# Mutating a minibinder against a Xanthocytophaga lipocalin-like protein

The target is a lipocalin-like domain-containing protein from Xanthocytophaga.

Target sequence: MENKNLILVRSFIRNHRYRLLMVGLLFMYSCNLLDEEVLNSRKAFIGSYSIQQKCGNSQDPYTLVITEGSSSSEILLSGIEPFGDEIIATISGNILTISSQSVRLKGQTASAKVSGSGTLTDGSIIEINFEFDFGGTTSCKATGYKL

Starting binder sequence: SEEELDKEIDEFKKELEGDEDLNAYPGLKLIMLLQRRLNMSKGKGMTKKQKDSVESKLEFAEELAEIIFGDYPDKKEPFLEMIDNLREMLAAQ

Co-folded model of the target and the binder:
């Protein structure tokens, strides 16, 4: 009587552990696939770009450098005028998003809030629409190609 | 060259004098151009004519501060501080 109950409980527990292990393995495998896809999407953005930027009536050429951010879905945008520090963007497929953040102005201690979005077409053509707030909202469009 | 940058700043000032739709971007661009100009002369010195030209642009930048940031005192003060810093750089030439 006692030994039969112990055997049944051990059998039941072992069966559920096997299922939990299989679910755990599938979950870990799924996480690795998502990380790989996001890293591949980020790789497409990485590089240097020749930019023409229009803010109102002004049209300004510069070089944009995109590097890896601290998380697998983040990139760093360097060289966007009028900013002196990197802008953090998140990627999803060929779309980058600049969530509202304060970024230091070039050569200054003062900062401006920036937000926007952009697209990478055919892995080489980039367009970024952004707004910044430093005494009212200024809208800018940066367009260019990967060098 | 210093001459090419002086020409660029002069042309930009003329564009701004005729513009009725001024925002923060042209103001910040003027600051960046003037800072670059003063950095190019660091250690070399400037003639009186060159110093007077930069001072004229700084006075223009103060006028822009009122036009662009009149309704934004929290940004007008930092912008005026940027101009004051450039004046210190000019005085050191």
């Amino acid at each position: 009587m006692e030994n039969k109950n112990l055997i049944l409980v051990r059998s039941f527990i072992r069966n559920h552990r096997y299922r939990l292990l299989m679910v755990g393995l599938l979950f870990m495998y799924s996480c690795n696939l998502l990380d790989e896809e996001v890293l591949n999407s980020r790789k497409a953005f990485i590089g240097s770009y020749s930019i023409q930027q229009k803010c109102g009536n002004s049209q300004d050429p510069y070089t944009l450098v995109i590097t890896e951010g601290s998380s697998s879905s983040e990139i760093l945008l360097s060289g966007i005028e009028p900013f002196g520090d990197e802008i953090i963007a998140t990627i999803s497929g060929n779309i980058l998003t600049i969530s509202s953040q304060s970024v230091r102005l070039k050569g200054q201690t003062a900062s401006a809030k920036v937000s926007g979005s952009g697209t990478l077409t055919d892995g080489s053509i980039i367009e970024i629409n952004f707004e910044f707030d430093f005494g009212g909202t200024t809208s800018c469009k940066a367009t260019g190609y990967k060098l | 060259s210093e001459e090419e940058l002086d020409k660029e700043i002069d042309e930009f000032k003329k564009e701004l004098e005729g513009d009725e739709d001024l925002n923060a971007y042209p103001g910040l661009k003027l600051i960046m151009l003037l800072q670059r100009r003063l950095n190019m002369s660091k250690g070399k010195g400037m003639t009186k004519k060159q110093k007077d030209s930069v001072e004229s642009k700084l006075e223009f930048a103060e006028e822009l501060a009122e036009i662009i940031f009149g309704d934004y005192p929290d940004k007008k003060e930092p912008f005026l501080e940027m101009i004051d810093n450039l004046r210190e750089m000019l005085a050191a030439q």

Every structure and outcome described here is a computed prediction, plausible but not confirmed by measurement.

## 1. Met32Asp

Met32, on the binder's second helix, rests against the target's Pro82 and Lys106. Assume Met32Asp is introduced. Is binding predicted to drop?

No, it is predicted to rise, and this candidate becomes the current lead. Asp32 gives up Pro82 but stays against Lys106 and forms a salt bridge with it. That pairing probably outweighs the cost of sitting near another negative charge, the target's Glu81.

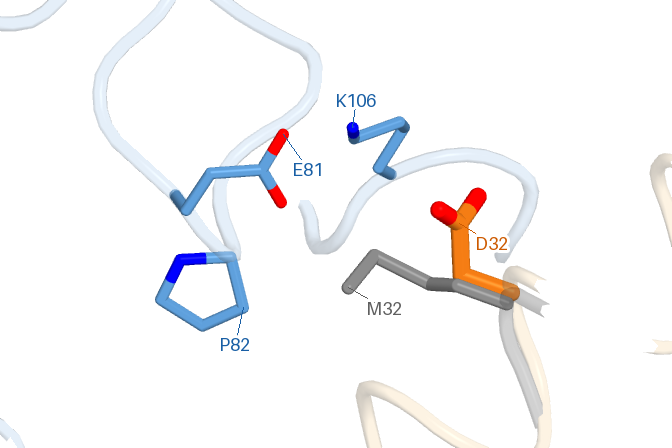
Met32Asp with target Glu81, Pro82 and Lys106, showing the old side chain in gray, the new one in orange and target residues in blue. Only one of the repeated predictions is pictured each time, with dashes for its possible hydrogen bonds; the text counts only contacts that most of the models share.

## 2. Leu5Glu

Leu5, on the binder's first helix, has no lasting contact with the target. What is the binding verdict on Leu5Glu?

Unfavorable: predicted binding is much weaker than the current lead's. Glu5 does not engage the target either, so contacts cannot explain the loss. Perhaps the leucine helps hold the binder's helices together in a way a charged residue cannot.

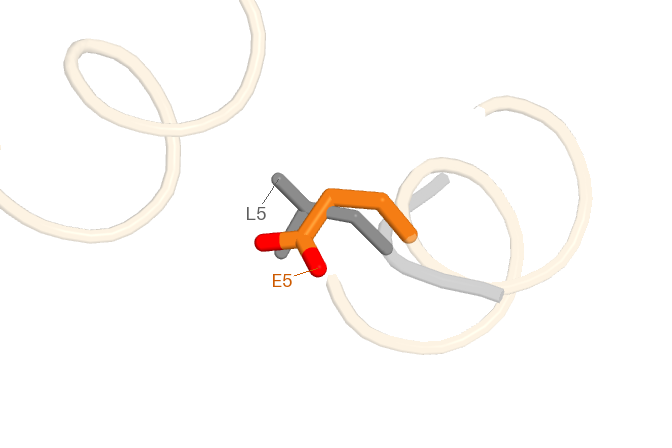
Leu5Glu, with no target residue near enough to draw.

## 3. Gln35Pro

In the current lead, Gln35 on the second helix hydrogen-bonds to the target's Gln108 and the backbone of its Gly107. Does Gln35Pro make this a better binder?

No, it is predicted to make a far worse one, and the candidate cannot be placed reliably on the target. Proline cannot donate hydrogen bonds and tends to distort helices, so the damage may extend along this central binding helix.

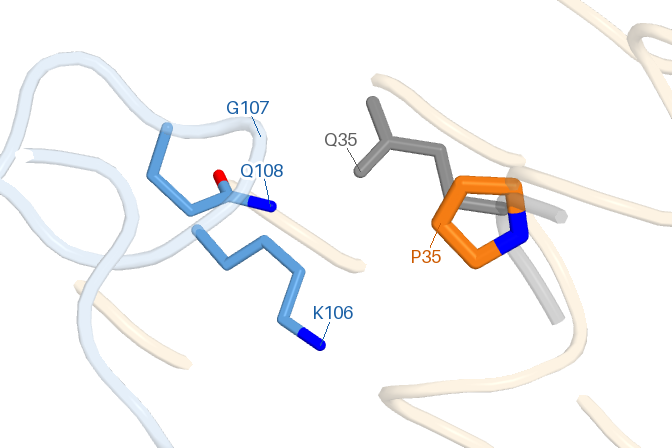
Gln35Pro overlaid on the earlier design's pose, with target Lys106, Gly107 and Gln108.

## 4. Asn23Ser + Phe69Glu

The binder's loop residue Asn23 lies against target Thr138, while Phe69 on its third helix covers target Phe134 and Gly135. Suppose we introduce Asn23Ser + Phe69Glu. Is binding expected to fall?

Yes, it is expected to fall steeply, and no dependable bound arrangement emerges. A carboxylate beside the nonpolar ring of Phe134 is a reasonable suspect, although the two mutations are not tested separately.

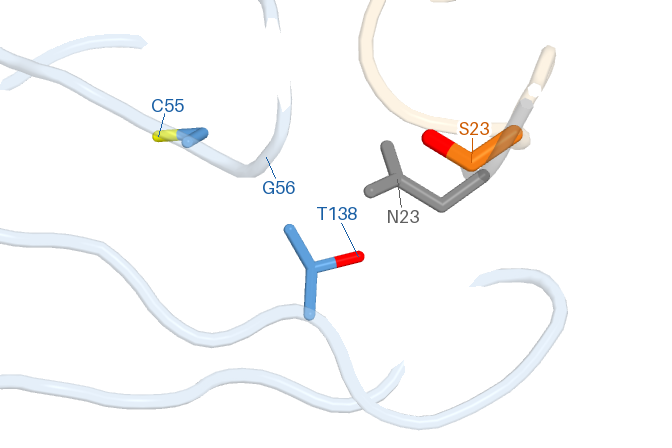
Asn23Ser with target Cys55, Gly56 and Thr138.

## 5. Asn23Gln + Pro78Trp

Binder Asn23 meets target Thr138, and Pro78, on the binder's fourth helix, only grazes target Phe134. What is the verdict on Asn23Gln + Pro78Trp?

Unfavorable: modelled binding is weaker. Gln23 just brushes target Thr137 and Thr138. Trp78 spreads over target Gln108, Ala110 and Phe134, but binder Met82 loses its hold on Gln108 and Phe134, and binder Gln35 loses its bond to target Gly107. The bulky ring may displace useful contacts, though either mutation could be responsible.

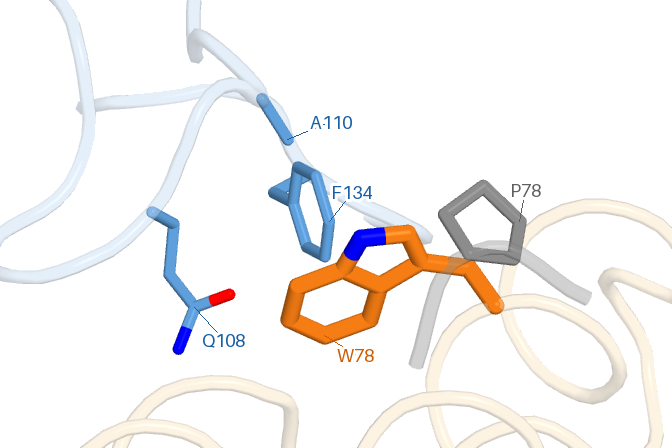
Pro78Trp with target Gln108, Ala110 and Phe134.

## 6. Gln35Phe

Return to binder Gln35 and its hydrogen bonds to Gly107 and Gln108 in a target loop. Does Gln35Phe improve the binder?

No, the prediction is a worse binder. Phe35 leans on Gly107, but its ring cannot replace the hydrogen bonds. The loss is smaller than with proline, plausibly because both remove the polar side chain while phenylalanine is easier on the helix.

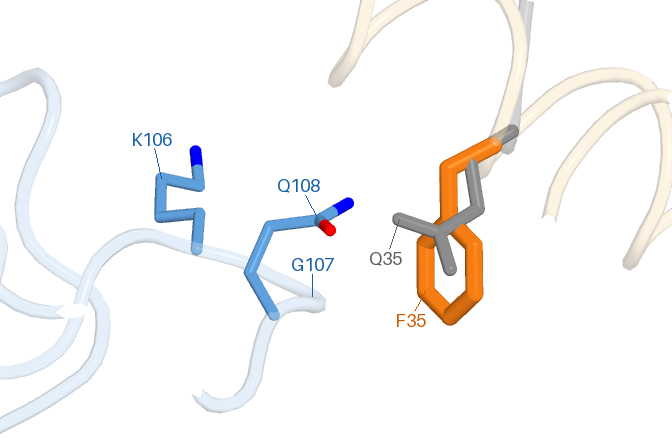
Gln35Phe with target Lys106, Gly107 and Gln108.

## 7. Asp19Asn

Asp19, in a binder loop, sits against target Asn57 and hydrogen-bonds to it. Assume Asp19Asn is made. Is binding predicted to drop?

No, it is predicted to stay about level, and the current lead is kept. Asn19 makes only a glancing contact with Asn57, which suggests that the hydrogen bond contributes little. Polar groups near solvent can often bond to water instead.

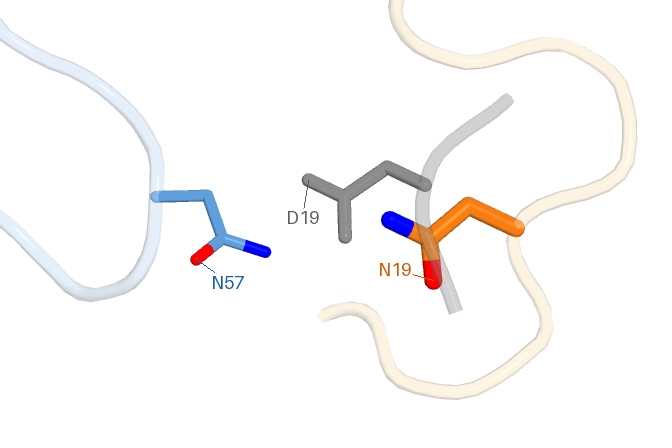
Asp19Asn with target Asn57.

## 8. Tyr25Asn

Tyr25, on the binder's second helix, nestles among the target's Cys55, Ser58, Asp60, Glu81, Pro82 and Phe132, and hydrogen-bonds to Asp60. How should we judge Tyr25Asn?

Unfavorably: computed binding is far weaker, with no trustworthy placement on the target. A short, polar asparagine probably can neither fill the space left by the ring nor reach as far as the hydroxyl.

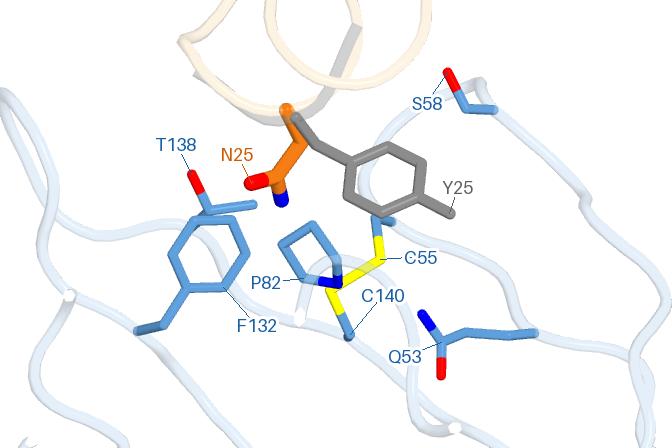
Tyr25Asn overlaid on the earlier design's pose, with target residues including Cys55, Ser58, Pro82 and Phe132.

## 9. Ala24Phe

Next door on the same helix, binder Ala24 sets its methyl group against target Phe134. Does Ala24Phe make a better binder?

No, a much worse one is predicted, and how it would sit on the target is uncertain. Aromatic rings can pair well when there is room, but here the helix likely approaches too closely to admit one.

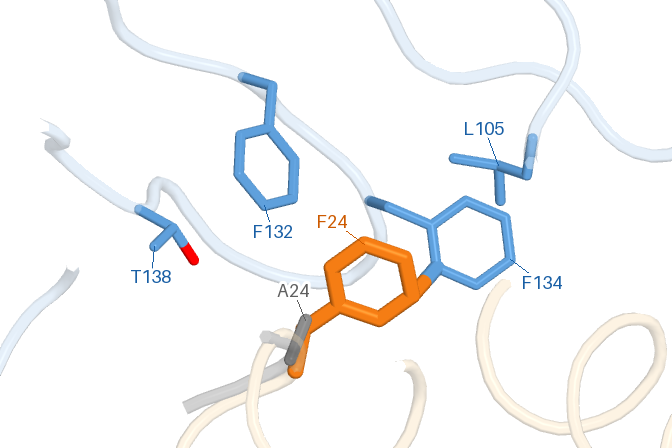
Ala24Phe with target Leu105, Phe132, Phe134 and Thr138.

## 10. Lys29His + Phe69Met

Lys29, on the binder's second helix, forms a salt bridge with target Asp60, and binder Phe69 lies over target Phe134 and Gly135. With Lys29His + Phe69Met, is binding expected to decline?

Yes, a large decline is expected. His29 only skims target Asp60 and Glu81, while Met69 keeps Gly135 but loses Phe134. Histidine is shorter than lysine and mostly uncharged, and methionine has no ring, so either the lost salt bridge or the lost aromatic contact could be to blame.

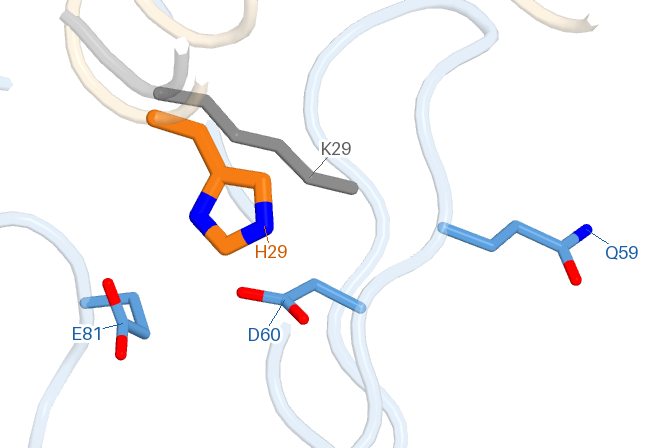
Lys29His with target Gln59, Asp60 and Glu81.

## 11. Lys13Glu

Lys13, on the binder's first helix, makes no persistent contact with the target. What is the binding verdict on Lys13Glu?

Favorable: predicted binding is stronger, and the mutation joins Met32Asp in the current lead. Glu13 also stays clear of the target, so the contacts offer no explanation. The charge reversal might help the binder's own fold or its longer-range electrostatics.

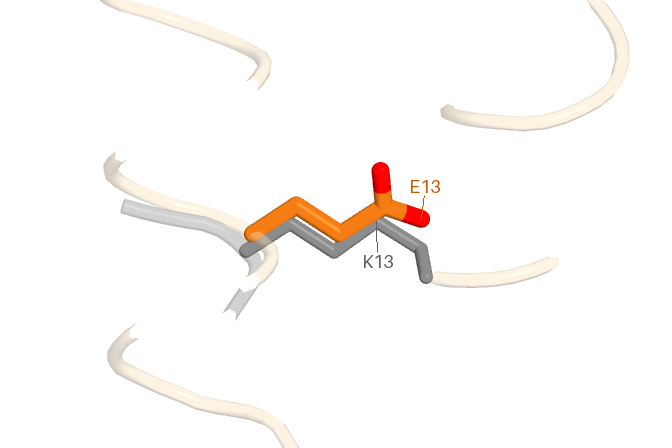
Lys13Glu, with no target residue near enough to draw.

## 12. Leu28His + Lys29Glu

On the binder's second helix, Leu28 fits into a hydrophobic patch of target Pro82, Leu105, Phe132 and Phe134, while its neighbor Lys29 pairs with target Asp60. Does Leu28His + Lys29Glu improve binding?

No, modelled binding is far worse, and no convincing complex forms. Histidine brings polar atoms into an oily patch, and glutamate would face a like charge at Asp60. Both look harmful, but their shares cannot be separated.

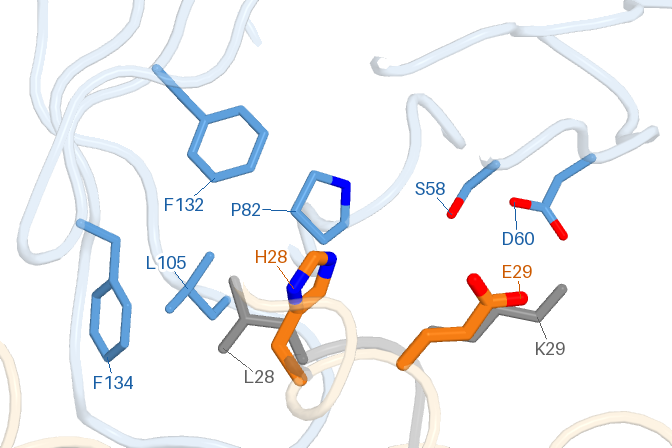
Leu28His + Lys29Glu overlaid on the earlier design's pose, with target residues including Asp60, Pro82, Leu105, Phe132 and Phe134.

## 13. Phe79Leu

In the current lead, Phe79 on the fourth helix touches target Phe134. Assume Phe79Leu is introduced. Is binding predicted to drop?

Yes, it is predicted to drop sharply, although Leu79 still touches Phe134. Elsewhere, binder Glu8 comes near the like-charged target Asp60, binder Gln35 loses its bond to target Gln108, and binder Asp19 regains its bond to target Asn57. These mixed shifts hardly explain so large a loss. The ring may also brace the binder's core.

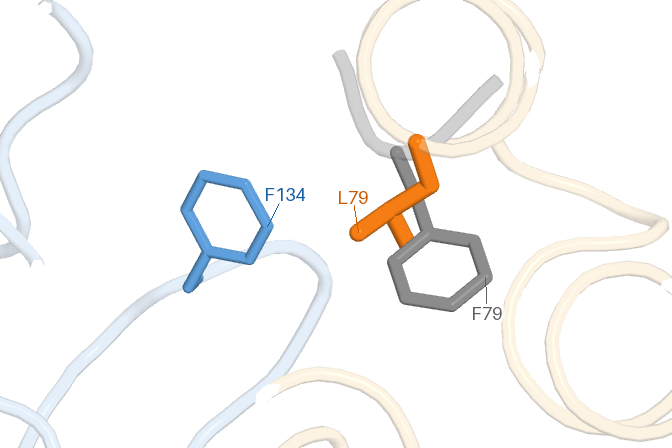
Phe79Leu with target Phe134.

## 14. Pro26Ser + Pro78Ala

Pro26, on the binder's second helix, lightly touches target Ser58, and binder Pro78 now rests on target Phe134. What is the verdict on Pro26Ser + Pro78Ala?

Favorable: computed binding is stronger, and both mutations enter the current lead. Ser26 and Ala78 only graze those same partners. Binder Asp19 bonds to target Asn57 again and binder Tyr72 picks up target Gly135, while binder Gln35 loses its bond to target Gln108 and binder Phe79 slips from Phe134. Removing prolines may let the helices settle better, but neither mutation can be credited alone.

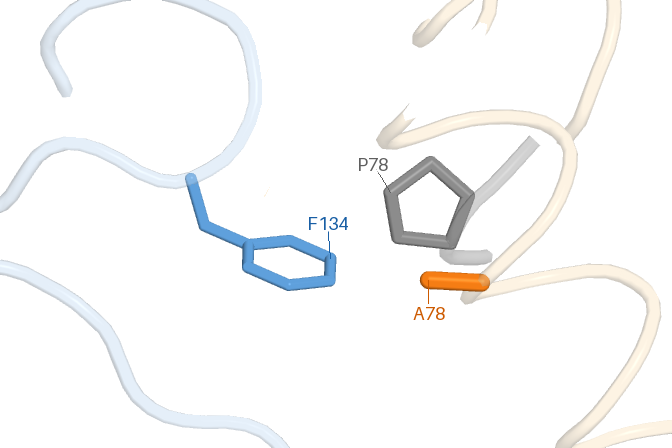
Pro78Ala with target Phe134.

## 15. Phe12Tyr + Leu28Arg

Phe12, on the binder's first helix, just reaches target Ser58, and binder Leu28 occupies the target's hydrophobic patch. Does Phe12Tyr + Leu28Arg make a better binder?

No, the prediction is a far worse one, with no reliable binding position. Burying arginine's charge among nonpolar side chains is the likelier cause, though a contribution from Tyr12 cannot be excluded.

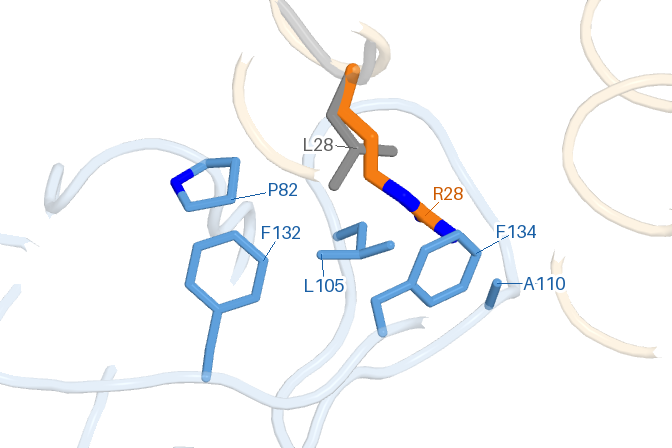
Leu28Arg overlaid on the earlier design's pose, with target Pro82, Leu105, Ala110, Phe132 and Phe134.

## 16. Leu28Tyr

Consider binder Leu28 alone, surrounded by target Pro82, Leu105, Phe132 and Phe134. If Leu28Tyr is introduced, is binding expected to fall?

Yes, it is expected to fall a long way, and the bound geometry is again unresolved. Tyrosine is largely nonpolar, but it is longer, flatter and tipped with a hydroxyl. Together with the histidine and arginine candidates, this suggests that the patch needs a compact hydrophobic side chain.

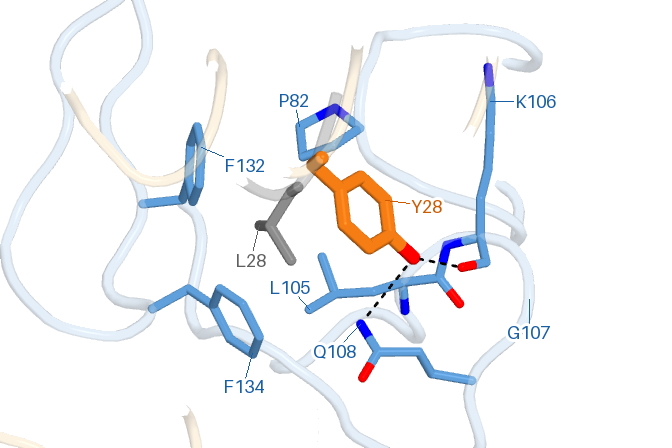
Leu28Tyr with target residues including Pro82, Leu105, Phe132 and Phe134.

## 17. Lys75Arg

Lys75, on the binder's fourth helix, lies along target Phe134 and Gly135. What is the binding verdict on Lys75Arg?

Indifferent: no real change is predicted, so the current lead keeps its lysine. Arg75 touches the same residues, presumably because both side chains offer a long hydrocarbon stem with a positive tip.

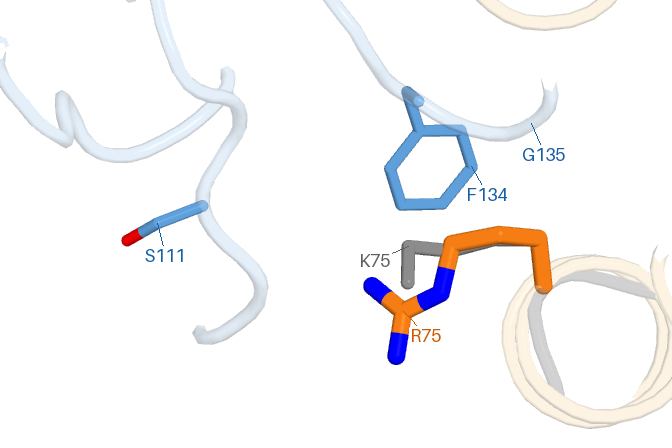
Lys75Arg with target Ser111, Phe134 and Gly135.

## 18. Tyr25Val + Ser26Gln

Binder Tyr25 still spans target Cys55, Ser58, Asp60, Glu81, Pro82 and Phe132, bonding to Asp60, while binder Ser26 brushes Ser58. Does Tyr25Val + Ser26Gln improve the binder?

No, it is predicted to worsen it. Val25 retains only Cys55 and Phe132, and binder Leu28 loses Phe132. Gln26 settles against Ser58, and binder Asn23 and Gln35 gain hydrogen bonds to the target's Cys55 backbone and Gln108, respectively. Those gains apparently fail to replace the tyrosine. Valine's nonpolar surface may explain why this loss is milder than with asparagine, though the second mutation clouds the comparison.

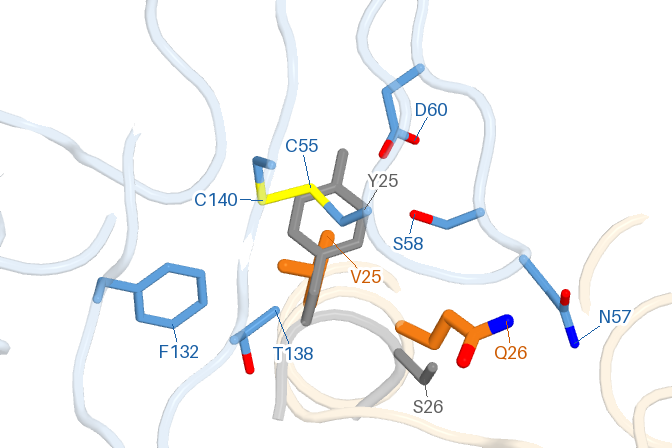
Tyr25Val + Ser26Gln with target residues including Cys55, Ser58, Asp60 and Phe132.

## The resulting design

The best design overall is candidate 14, carrying Lys13Glu + Pro26Ser + Met32Asp + Pro78Ala. It is predicted to bind far better than the starting design, and its interface is modelled with confidence.

Final binder sequence: SEEELDKEIDEFEKELEGDEDLNAYSGLKLIDLLQRRLNMSKGKGMTKKQKDSVESKLEFAEELAEIIFGDYPDKKEAFLEMIDNLREMLAAQ

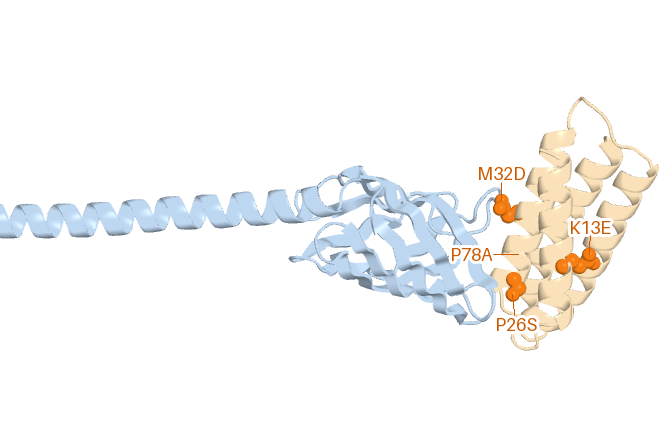
The whole final complex, with the target in pale blue, the binder in pale orange and the side chains that differ from the start as orange spheres.

## What does this target want from a binder?

The predictions favor a closely fitted hydrophobic center on the binder's second helix. That means a small residue at position 24 against target Phe134, a tyrosine at 25 that covers a broad surface and bonds to target Asp60, and a leucine at 28 among target Pro82, Leu105, Phe132 and Phe134. The binder's Phe69, Tyr72, Lys75 and Met82 add rings and long side chains around the target loop from Phe134 to Gly136, with arginine serving about equally at 75.

Beside that center, they favor complementary charges: binder Lys29 facing target Asp60, and binder Asp32 facing target Lys106. Glutamine is preferred to proline or phenylalanine at binder position 35, although its hydrogen bonds do not persist in the final model. Binder position 19 accepts aspartate or asparagine.

The predictions argue against bulk at binder position 24, shorter side chains at 25, polar or oversized ones at 28, and proline at 35, while replacing the prolines at 26 and 78 together is favored. They also favor keeping the binder's Leu5 and Phe79 and adopting Glu13, so a residue with little or no target contact should not be assumed free to change.